The target, a LysM peptidoglycan-binding domain-containing protein from Actinomyces: MEPGDSGTGSPADRAPDGSATGRHVVVRGESLWSITAGLLPQDAGNAGIARAWPVLYRANAQTIGPDPSLITPGTVLTIPADLPGLEPAAGAQPG

The starting binder, a nanobody of 113 residues: QVQLQESGGGLVQAGGSLRLSCAASGNILSINPMGWYRQAPGKEREFVAAIFSTGRAYYADSVKGRFTISRDNAKNTVYLQMNSLKPEDTAVYYCASLMYDYWGQGTQVTVSS

Predicted complex (target, then binder):
């Protein structure tokens, strides 16, 4: 049923160029918290991270599994384009 | 089905300490990250601290170095040790599951000058 497509036309082609969206390969010692922190501006703070990390988890729940604390190095996470805090208050909203 | 119950709030002078407890029903602490949030009158609820099942903990910048979150999985309880309290820490403190929308009823902390 599949067309002659190789089946490798990954959604990664849809990620905006030059942005924080896309993919992240988990490195030893990282957590969803630290990964989320790296995706946000430094002035977002832990409050911003707390708001954003569950969205990152939900976008990757099938890959990560039911315990968000258990992520394996080498796992490829999809960075949702609408991750909260990619639009920090200084850059995303008037005033 | 899952219930969270905070305790340990009260009135304290600036510079003082309080320890909050959050007892959970059910076995949600074994894998679910837990957190403390607070809401002052007329303000939005804000993040205070989180702890993951591995024991890793994270804090809002405003409380880092003064507050310590911990967990005791055997007692199914999360704690928030609050030291060097300031009047701006006055709020209702809520325990919450970070993965689910389970919230406690809150415990009042009032820090007087």
């Amino acid at each position: 049923m599949e067309p002659g497509d190789s089946g490798t036309g990954s959604p990664a082609d849809r990620a905006p160029d030059g942005s924080a969206t896309g993919r992240h390969v988990v490195v030893r010692g990282e957590s969803l918290w630290s990964i989320t922190a790296g995706l946000l501006p430094q002035d977002a703070g832990n409050a911003g991270i707390a708001r954003a990390w569950p969205v990152l988890y939900r976008a990757n729940a099938q890959t990560i599994g039911p315990d968000p604390s258990l992520i394996t190095p080498g796992t490829v996470l999809t960075i949702p384009a609408d991750l909260p805090g990619l639009e920090p208050a200084a850059g995303a909203q008037p005033g | 089905q899952v219930q969270l119950q905070e305790s340990g709030g009260g009135l304290v002078q600036a510079g003082g300490s309080l320890r909050l407890s959050c007892a959970a029903s059910g076995n949600i602490l074994s894998i679910n990250p837990m957190g403390w949030y607070r809401q002052a009158p007329g303000k939005e609820r804000e993040f205070v601290a989180a702890i993951f099942s591995t024991g890793r903990a994270y804090y809002a910048d405003s409380v880092k170095g003064r507050f310590t979150i911990s967990r005791d999985n055997a007692k199914n309880t999360v704690y928030l040790q609050m030291n060097s309290l300031k009047p701006e820490d006055t709020a209702v403190y809520y325990c919450a599951s970070l993965m689910y929308d389970y919230w406690g009823q809150g415990t009042q902390v009032t820090v007087s000058s």

The structures and effects described here are a model's predictions, plausible but never checked by experiment. Residues are numbered sequentially along each chain, with no antibody numbering scheme.

The site on the target combined helices and loops. The helices supplied the aromatic residues W33, W53 and Y57, along with N46, A47, A50, P54 and R58, while a loop supplied P66, D67, P68 and S69. In the starting complex, the binder's CDR2 set F52 and Y58 against target W33, and its CDR3 set L98 and M99 against target W53. CDR1 reached the target's loop, and framework residue F47 rested on target N46, A47 and A50. Each variant was made from the best design so far, the current lead, and compared with it.

The binder was first altered by S53W, in CDR2, and its predicted grip on the target was loosened. The serine had formed hydrogen bonds with target D67 and S69, and its backbone had also bonded to S69. The variant could not be placed on the target with confidence, so its contacts were unknown. Tryptophan lacks the hydroxyl and needs far more room, and either difference could have mattered. The starting design remained the current lead.

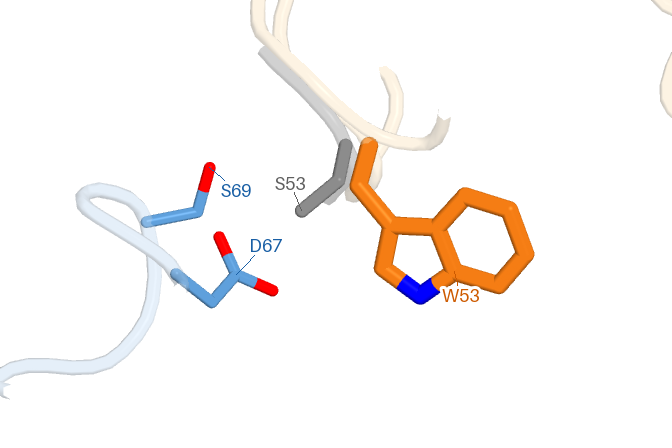
S53W laid onto the earlier design's pose, with the old side chain in gray, the new one in orange, and target D67 and S69 in blue. Only one of the repeated predictions is pictured each time, with dashes for its possible hydrogen bonds; the discussion ignores those that don't recur across predictions.

Under Y58T, also in CDR2, predicted affinity went down sharply, and the mutation was dropped. The tyrosine had lain against target W33, and without it the model found no reliable arrangement of the complex. Threonine keeps a hydroxyl but is short and has no ring, which suggested that the broad aromatic surface was what had suited the target's tryptophan.

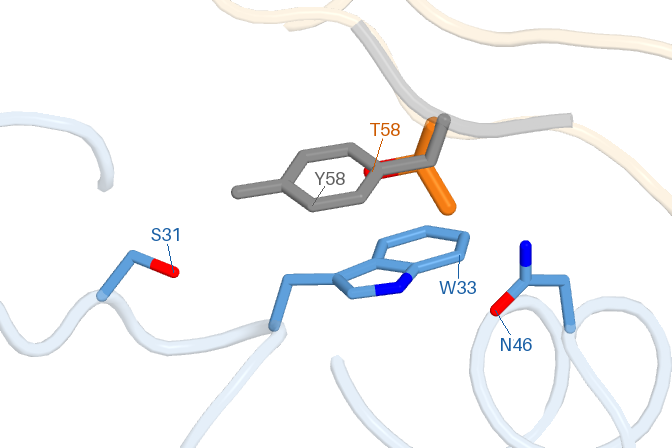
Y58T laid onto the earlier design's pose, with target S31, W33 and N46.

The model suggested that M99L, in CDR3, enhanced recognition of the target. Methionine had sat against target W53, Y57 and P68. Leucine kept those neighbors and added P54, while elsewhere binder I31 gained contact with target P66. Methionine and leucine are both hydrophobic, but leucine is branched and less flexible, and it may have fitted this patch of rings more snugly. The variant became the current lead.

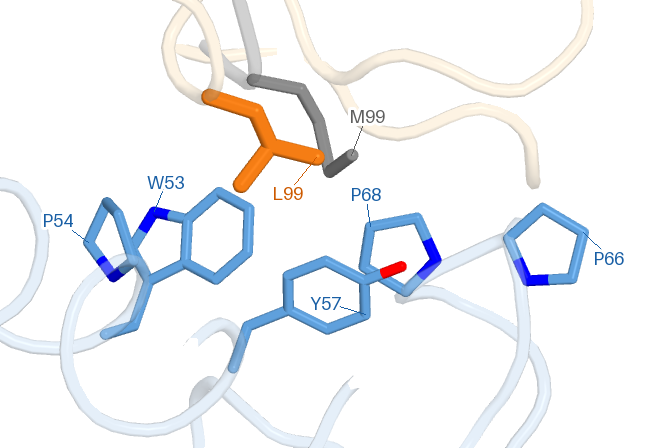
M99L with target W53, P54, Y57, P66 and P68.

The variant carrying both F52W and T54N, in CDR2, had a tighter predicted grip than before. In the current lead, F52 had contacted target W33 and W53, and the larger tryptophan extended this to P68 and S69. Binder position 54 only grazed target S69 with either residue, and binder S53 lost its backbone hydrogen bond to S69. The contacts pointed toward the wider ring as an explanation, but neither mutation was tested alone, so the credit could not be assigned. Both were carried forward.

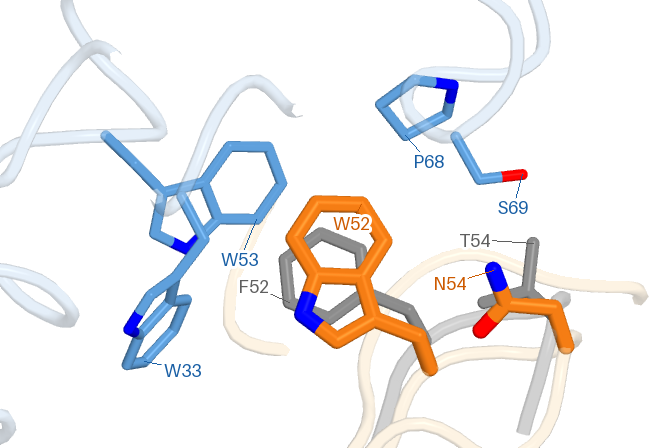
F52W and T54N with target W33, W53, P68 and S69.

The computed consequence of W52L together with L99R was greatly weakened binding. Binder W52 had spanned target W33, W53, P68 and S69. Binder L99 had nestled against target W53, P54, Y57 and P68, and by now its backbone also formed a hydrogen bond with R58. The variant had no dependable pose. Shrinking the first side chain could have left a gap, and the arginine would have brought positive charge to a hydrophobic patch beside target R58. The effects could not be separated, and neither mutation was kept.

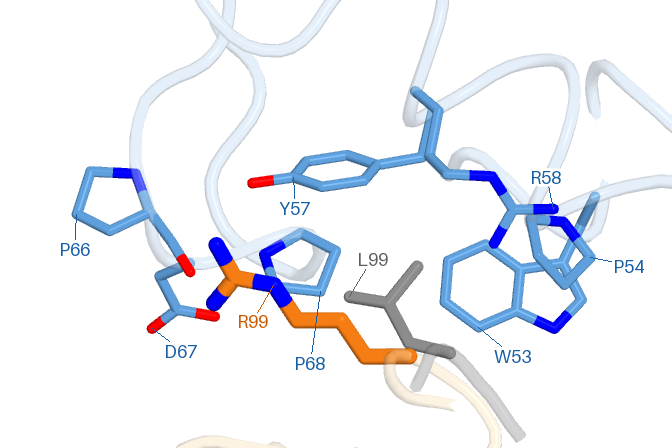
L99R laid onto the earlier design's pose, with target residues including W53, Y57, R58 and P68.

Modelling W52I by itself suggested much poorer binding, and the current lead stood. Once more the binder could not be positioned with confidence. Isoleucine is hydrophobic but compact, and probably could not stretch from the target's tryptophans to its loop as the flat indole had. Hydrophobicity alone therefore seemed insufficient at binder position 52.

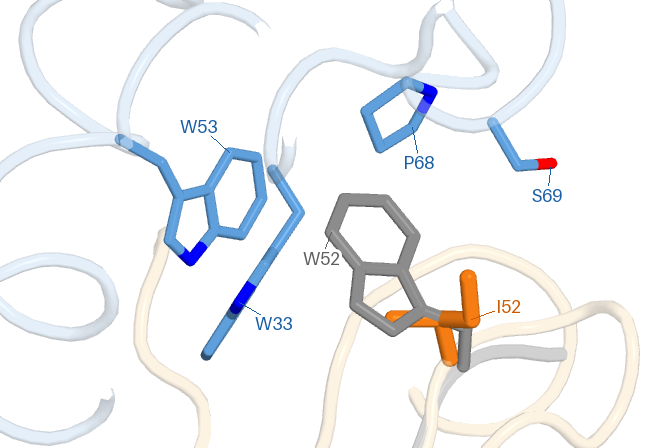
W52I laid onto the earlier design's pose, with target W33, W53, P68 and S69.

The binder was next altered by I31T, in CDR1, which loosened its modelled grip. In the current lead, isoleucine only brushed target D67, whereas threonine made fuller contact with it. The contacts thus did not explain the loss, a reminder that closer contact need not be more favorable. Isoleucine was retained.

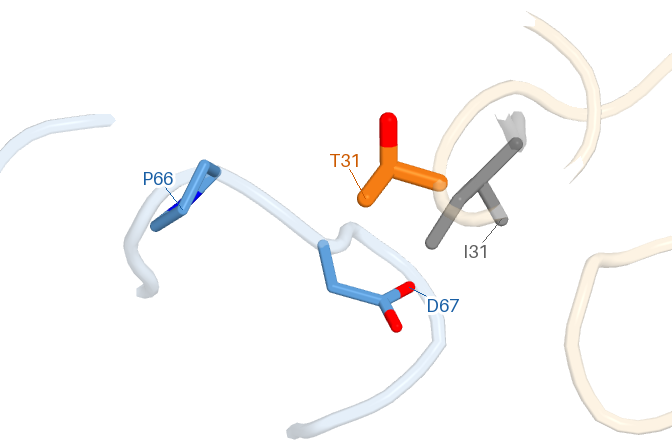
I31T with target P66 and D67.

Under L98R, in CDR3, expected affinity fell steeply. Leucine had made only light contact with target A50, W53 and P54, yet the arginine variant yielded no trustworthy pose. Those target residues form a largely nonpolar surface, where a charged group would probably give up water without finding a partner in return. Even a lightly engaged position could apparently be demanding about chemistry, and the mutation was discarded.

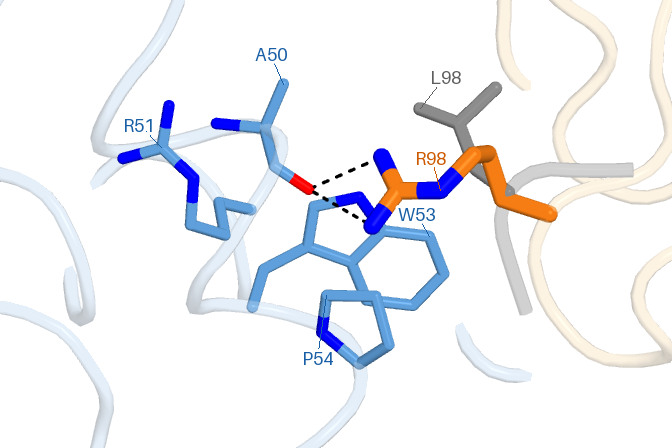
L98R with target A50, R51, W53 and P54.

The model suggested that I31L hindered recognition of the target. Isoleucine's glancing contact with target D67 gave way to no consistent contact at all. The two residues have the same atoms and differ in where the side chain branches, so the change may have affected how CDR1 sat, although so faint a contact was thin evidence. The current lead was unchanged.

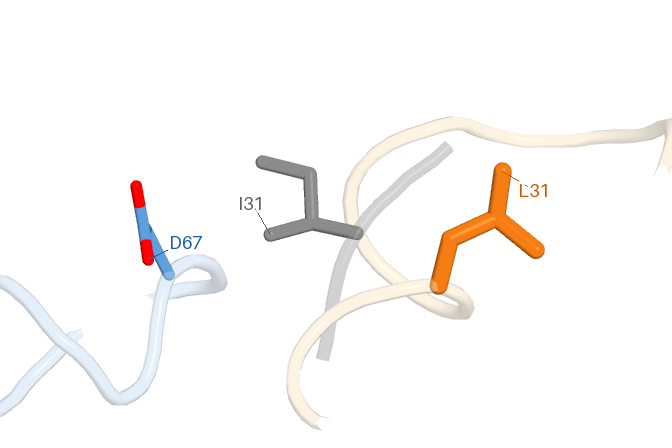
I31L with target D67.

The S53Y variant's predicted grip was far looser than before. By this stage the serine only skimmed target D67 and S69, so lost hydrogen bonds to the target were an unlikely cause. No reliable pose emerged for the variant. Taken with S53W, the result suggested that there was too little room for a bulky aromatic residue beside the target's loop, even one with a hydroxyl. Serine stayed.

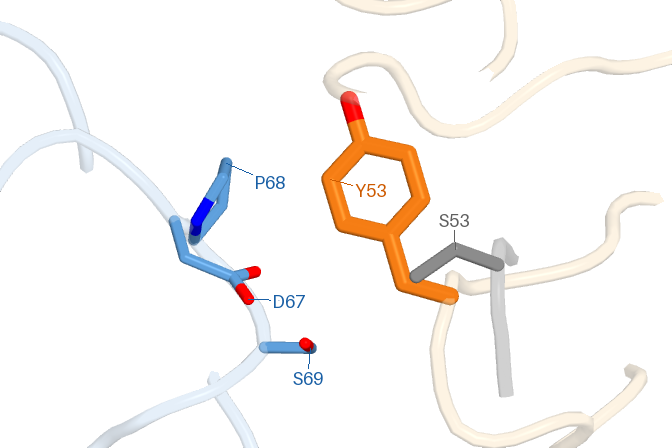
S53Y with target D67, P68 and S69.

The predicted consequence of I31R was much weaker binding. Where isoleucine had grazed target D67, arginine grazed P66, D67 and P68. A positive side chain near an aspartate might be expected to form a salt bridge, but none appeared, and these light contacts did not account for the size of the loss. The mutation was not kept.

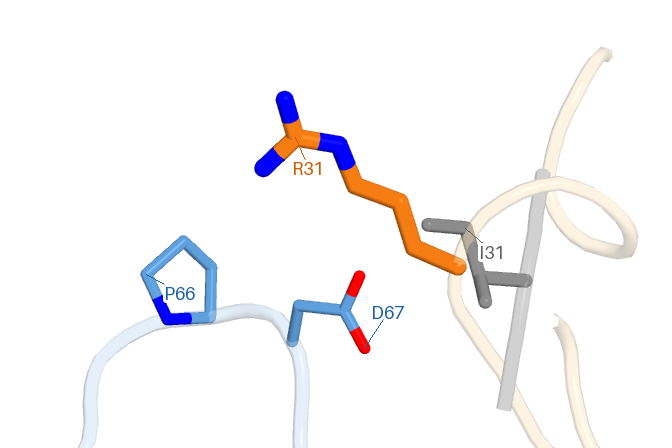
I31R with target P66 and D67.

Modelling Y59K, in CDR2, suggested poorer binding. Both tyrosine and lysine formed a hydrogen bond to target N46 through the binder's backbone, so the contacts offered no explanation. The tyrosine side chain may have helped to support the nanobody's own structure nearby, and it remained in the current lead.

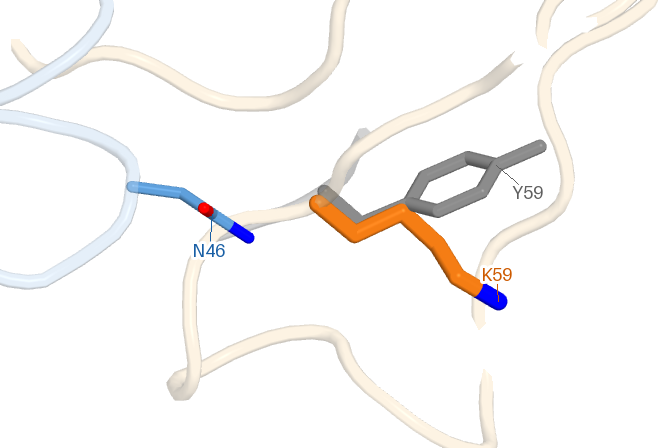
Y59K with target N46.

The binder was then altered by L98I and L99Y together, and its computed grip was greatly loosened. At position 98, light contact with target A50, W53 and P54 became firmer contact with W53 alone. At position 99, tyrosine lay against target Y57 and R58, giving up leucine's contacts with W53, P54 and P68 and its backbone hydrogen bond to R58. The ring may have been too large for leucine's niche, although the isoleucine could also have contributed. Both mutations were dropped.

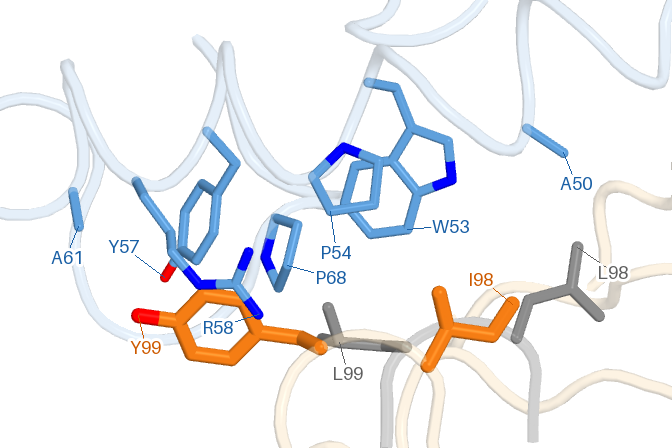
L98I and L99Y with target residues including A50, W53, P54, Y57, R58 and P68.

Under L98M, predicted affinity went up. Leucine's faint contacts with target A50, W53 and P54 were replaced by solid contact with A50. Methionine is unbranched and flexible, which may have let it settle onto the small alanine while keeping the region nonpolar. The opposite exchange had helped at neighboring position 99, so the choice between these residues seemed to depend on local shape. This variant became the current lead.

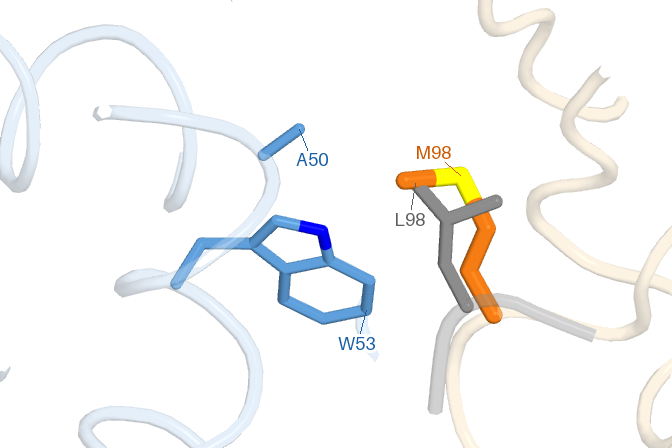
L98M with target A50 and W53.

The model suggested that Y59H combined with L99P hindered recognition. Histidine preserved the backbone hydrogen bond to target N46. Proline matched leucine's contacts with target W53, Y57 and P68, kept the backbone bond to R58, and also reached P54. The contacts did not explain the decline, which could have come from proline constraining CDR3, from the loss of the tyrosine, or from both. Neither mutation was carried forward.

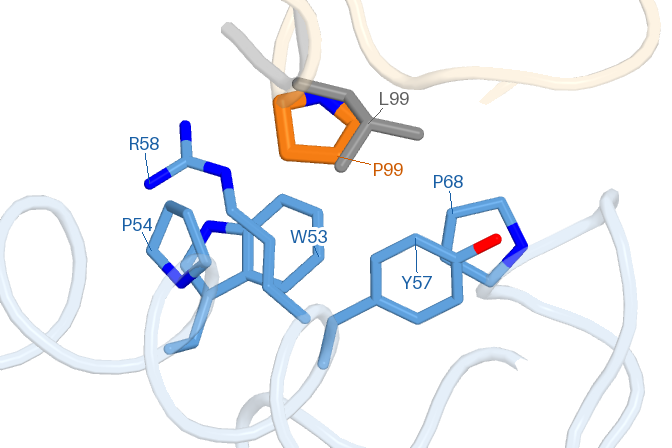
L99P with target W53, P54, Y57, R58 and P68.

The L99Q variant's modelled grip was far looser than that of the current lead. Glutamine stayed against target Y57 and P68 and formed hydrogen bonds to Y57 and the backbone of P66, but it lost the contact with W53 and the backbone bond to R58. New hydrogen bonds largely replace ones already made with water, and here they probably could not repay the loss of hydrophobic contact. Leucine was retained.

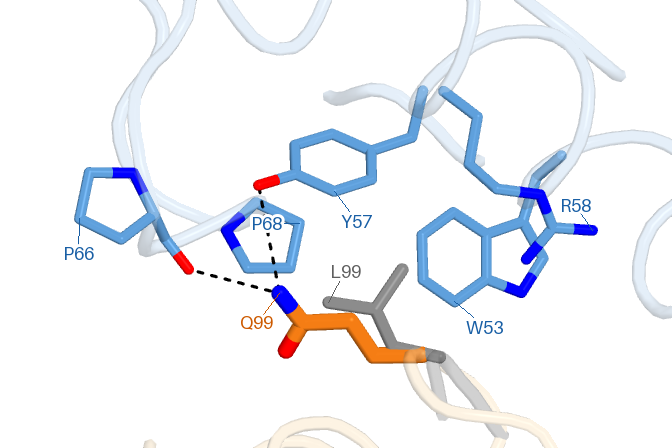
L99Q with target W53, Y57, R58, P66 and P68.

The best design overall carried F52W, T54N, L98M and M99L. It was predicted to bind far better than the starting nanobody, and its interface was modelled with confidence.

Its sequence was: QVQLQESGGGLVQAGGSLRLSCAASGNILSINPMGWYRQAPGKEREFVAAIWSNGRAYYADSVKGRFTISRDNAKNTVYLQMNSLKPEDTAVYYCASMLYDYWGQGTQVTVSS

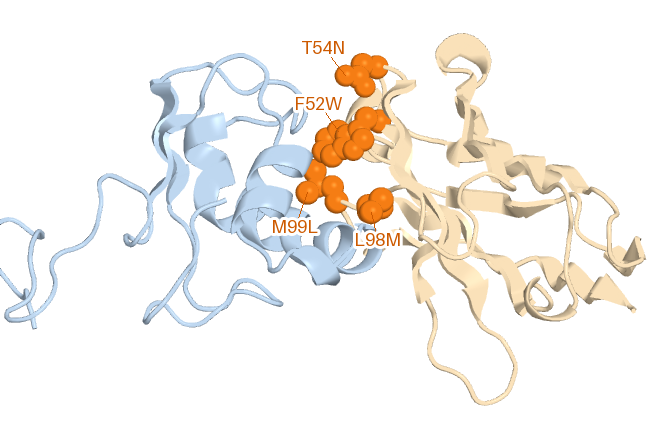
The whole final complex, with the target in pale blue, the binder in pale orange, and the side chains that differ from the start as orange spheres.

The predictions favored a binder that covered the target's aromatic residues and prolines with well-fitted hydrophobic side chains. In CDR2, that meant a large aromatic residue at position 52, where tryptophan spanned target W33, W53, P68 and S69, and tyrosine at 58 against W33. In CDR3, it meant methionine at 98 against target A50 and leucine at 99 among target W53, Y57 and P68. Backbone hydrogen bonds from binder Y59 to target N46 and from binder L99 to target R58 accompanied this core. Binder L29, P33, F47 and A50 added contact, and binder N32 formed hydrogen bonds to target D67 and S69, but their preferences went untested.

Around the core, the predictions favored keeping the binder's I31, S53 and Y59 over the alternatives tried. They argued against bulky rings at 53, smaller nonaromatic residues at 52 or 58, arginine at 98, and a polar residue such as glutamine at 99, even when it brought new hydrogen bonds.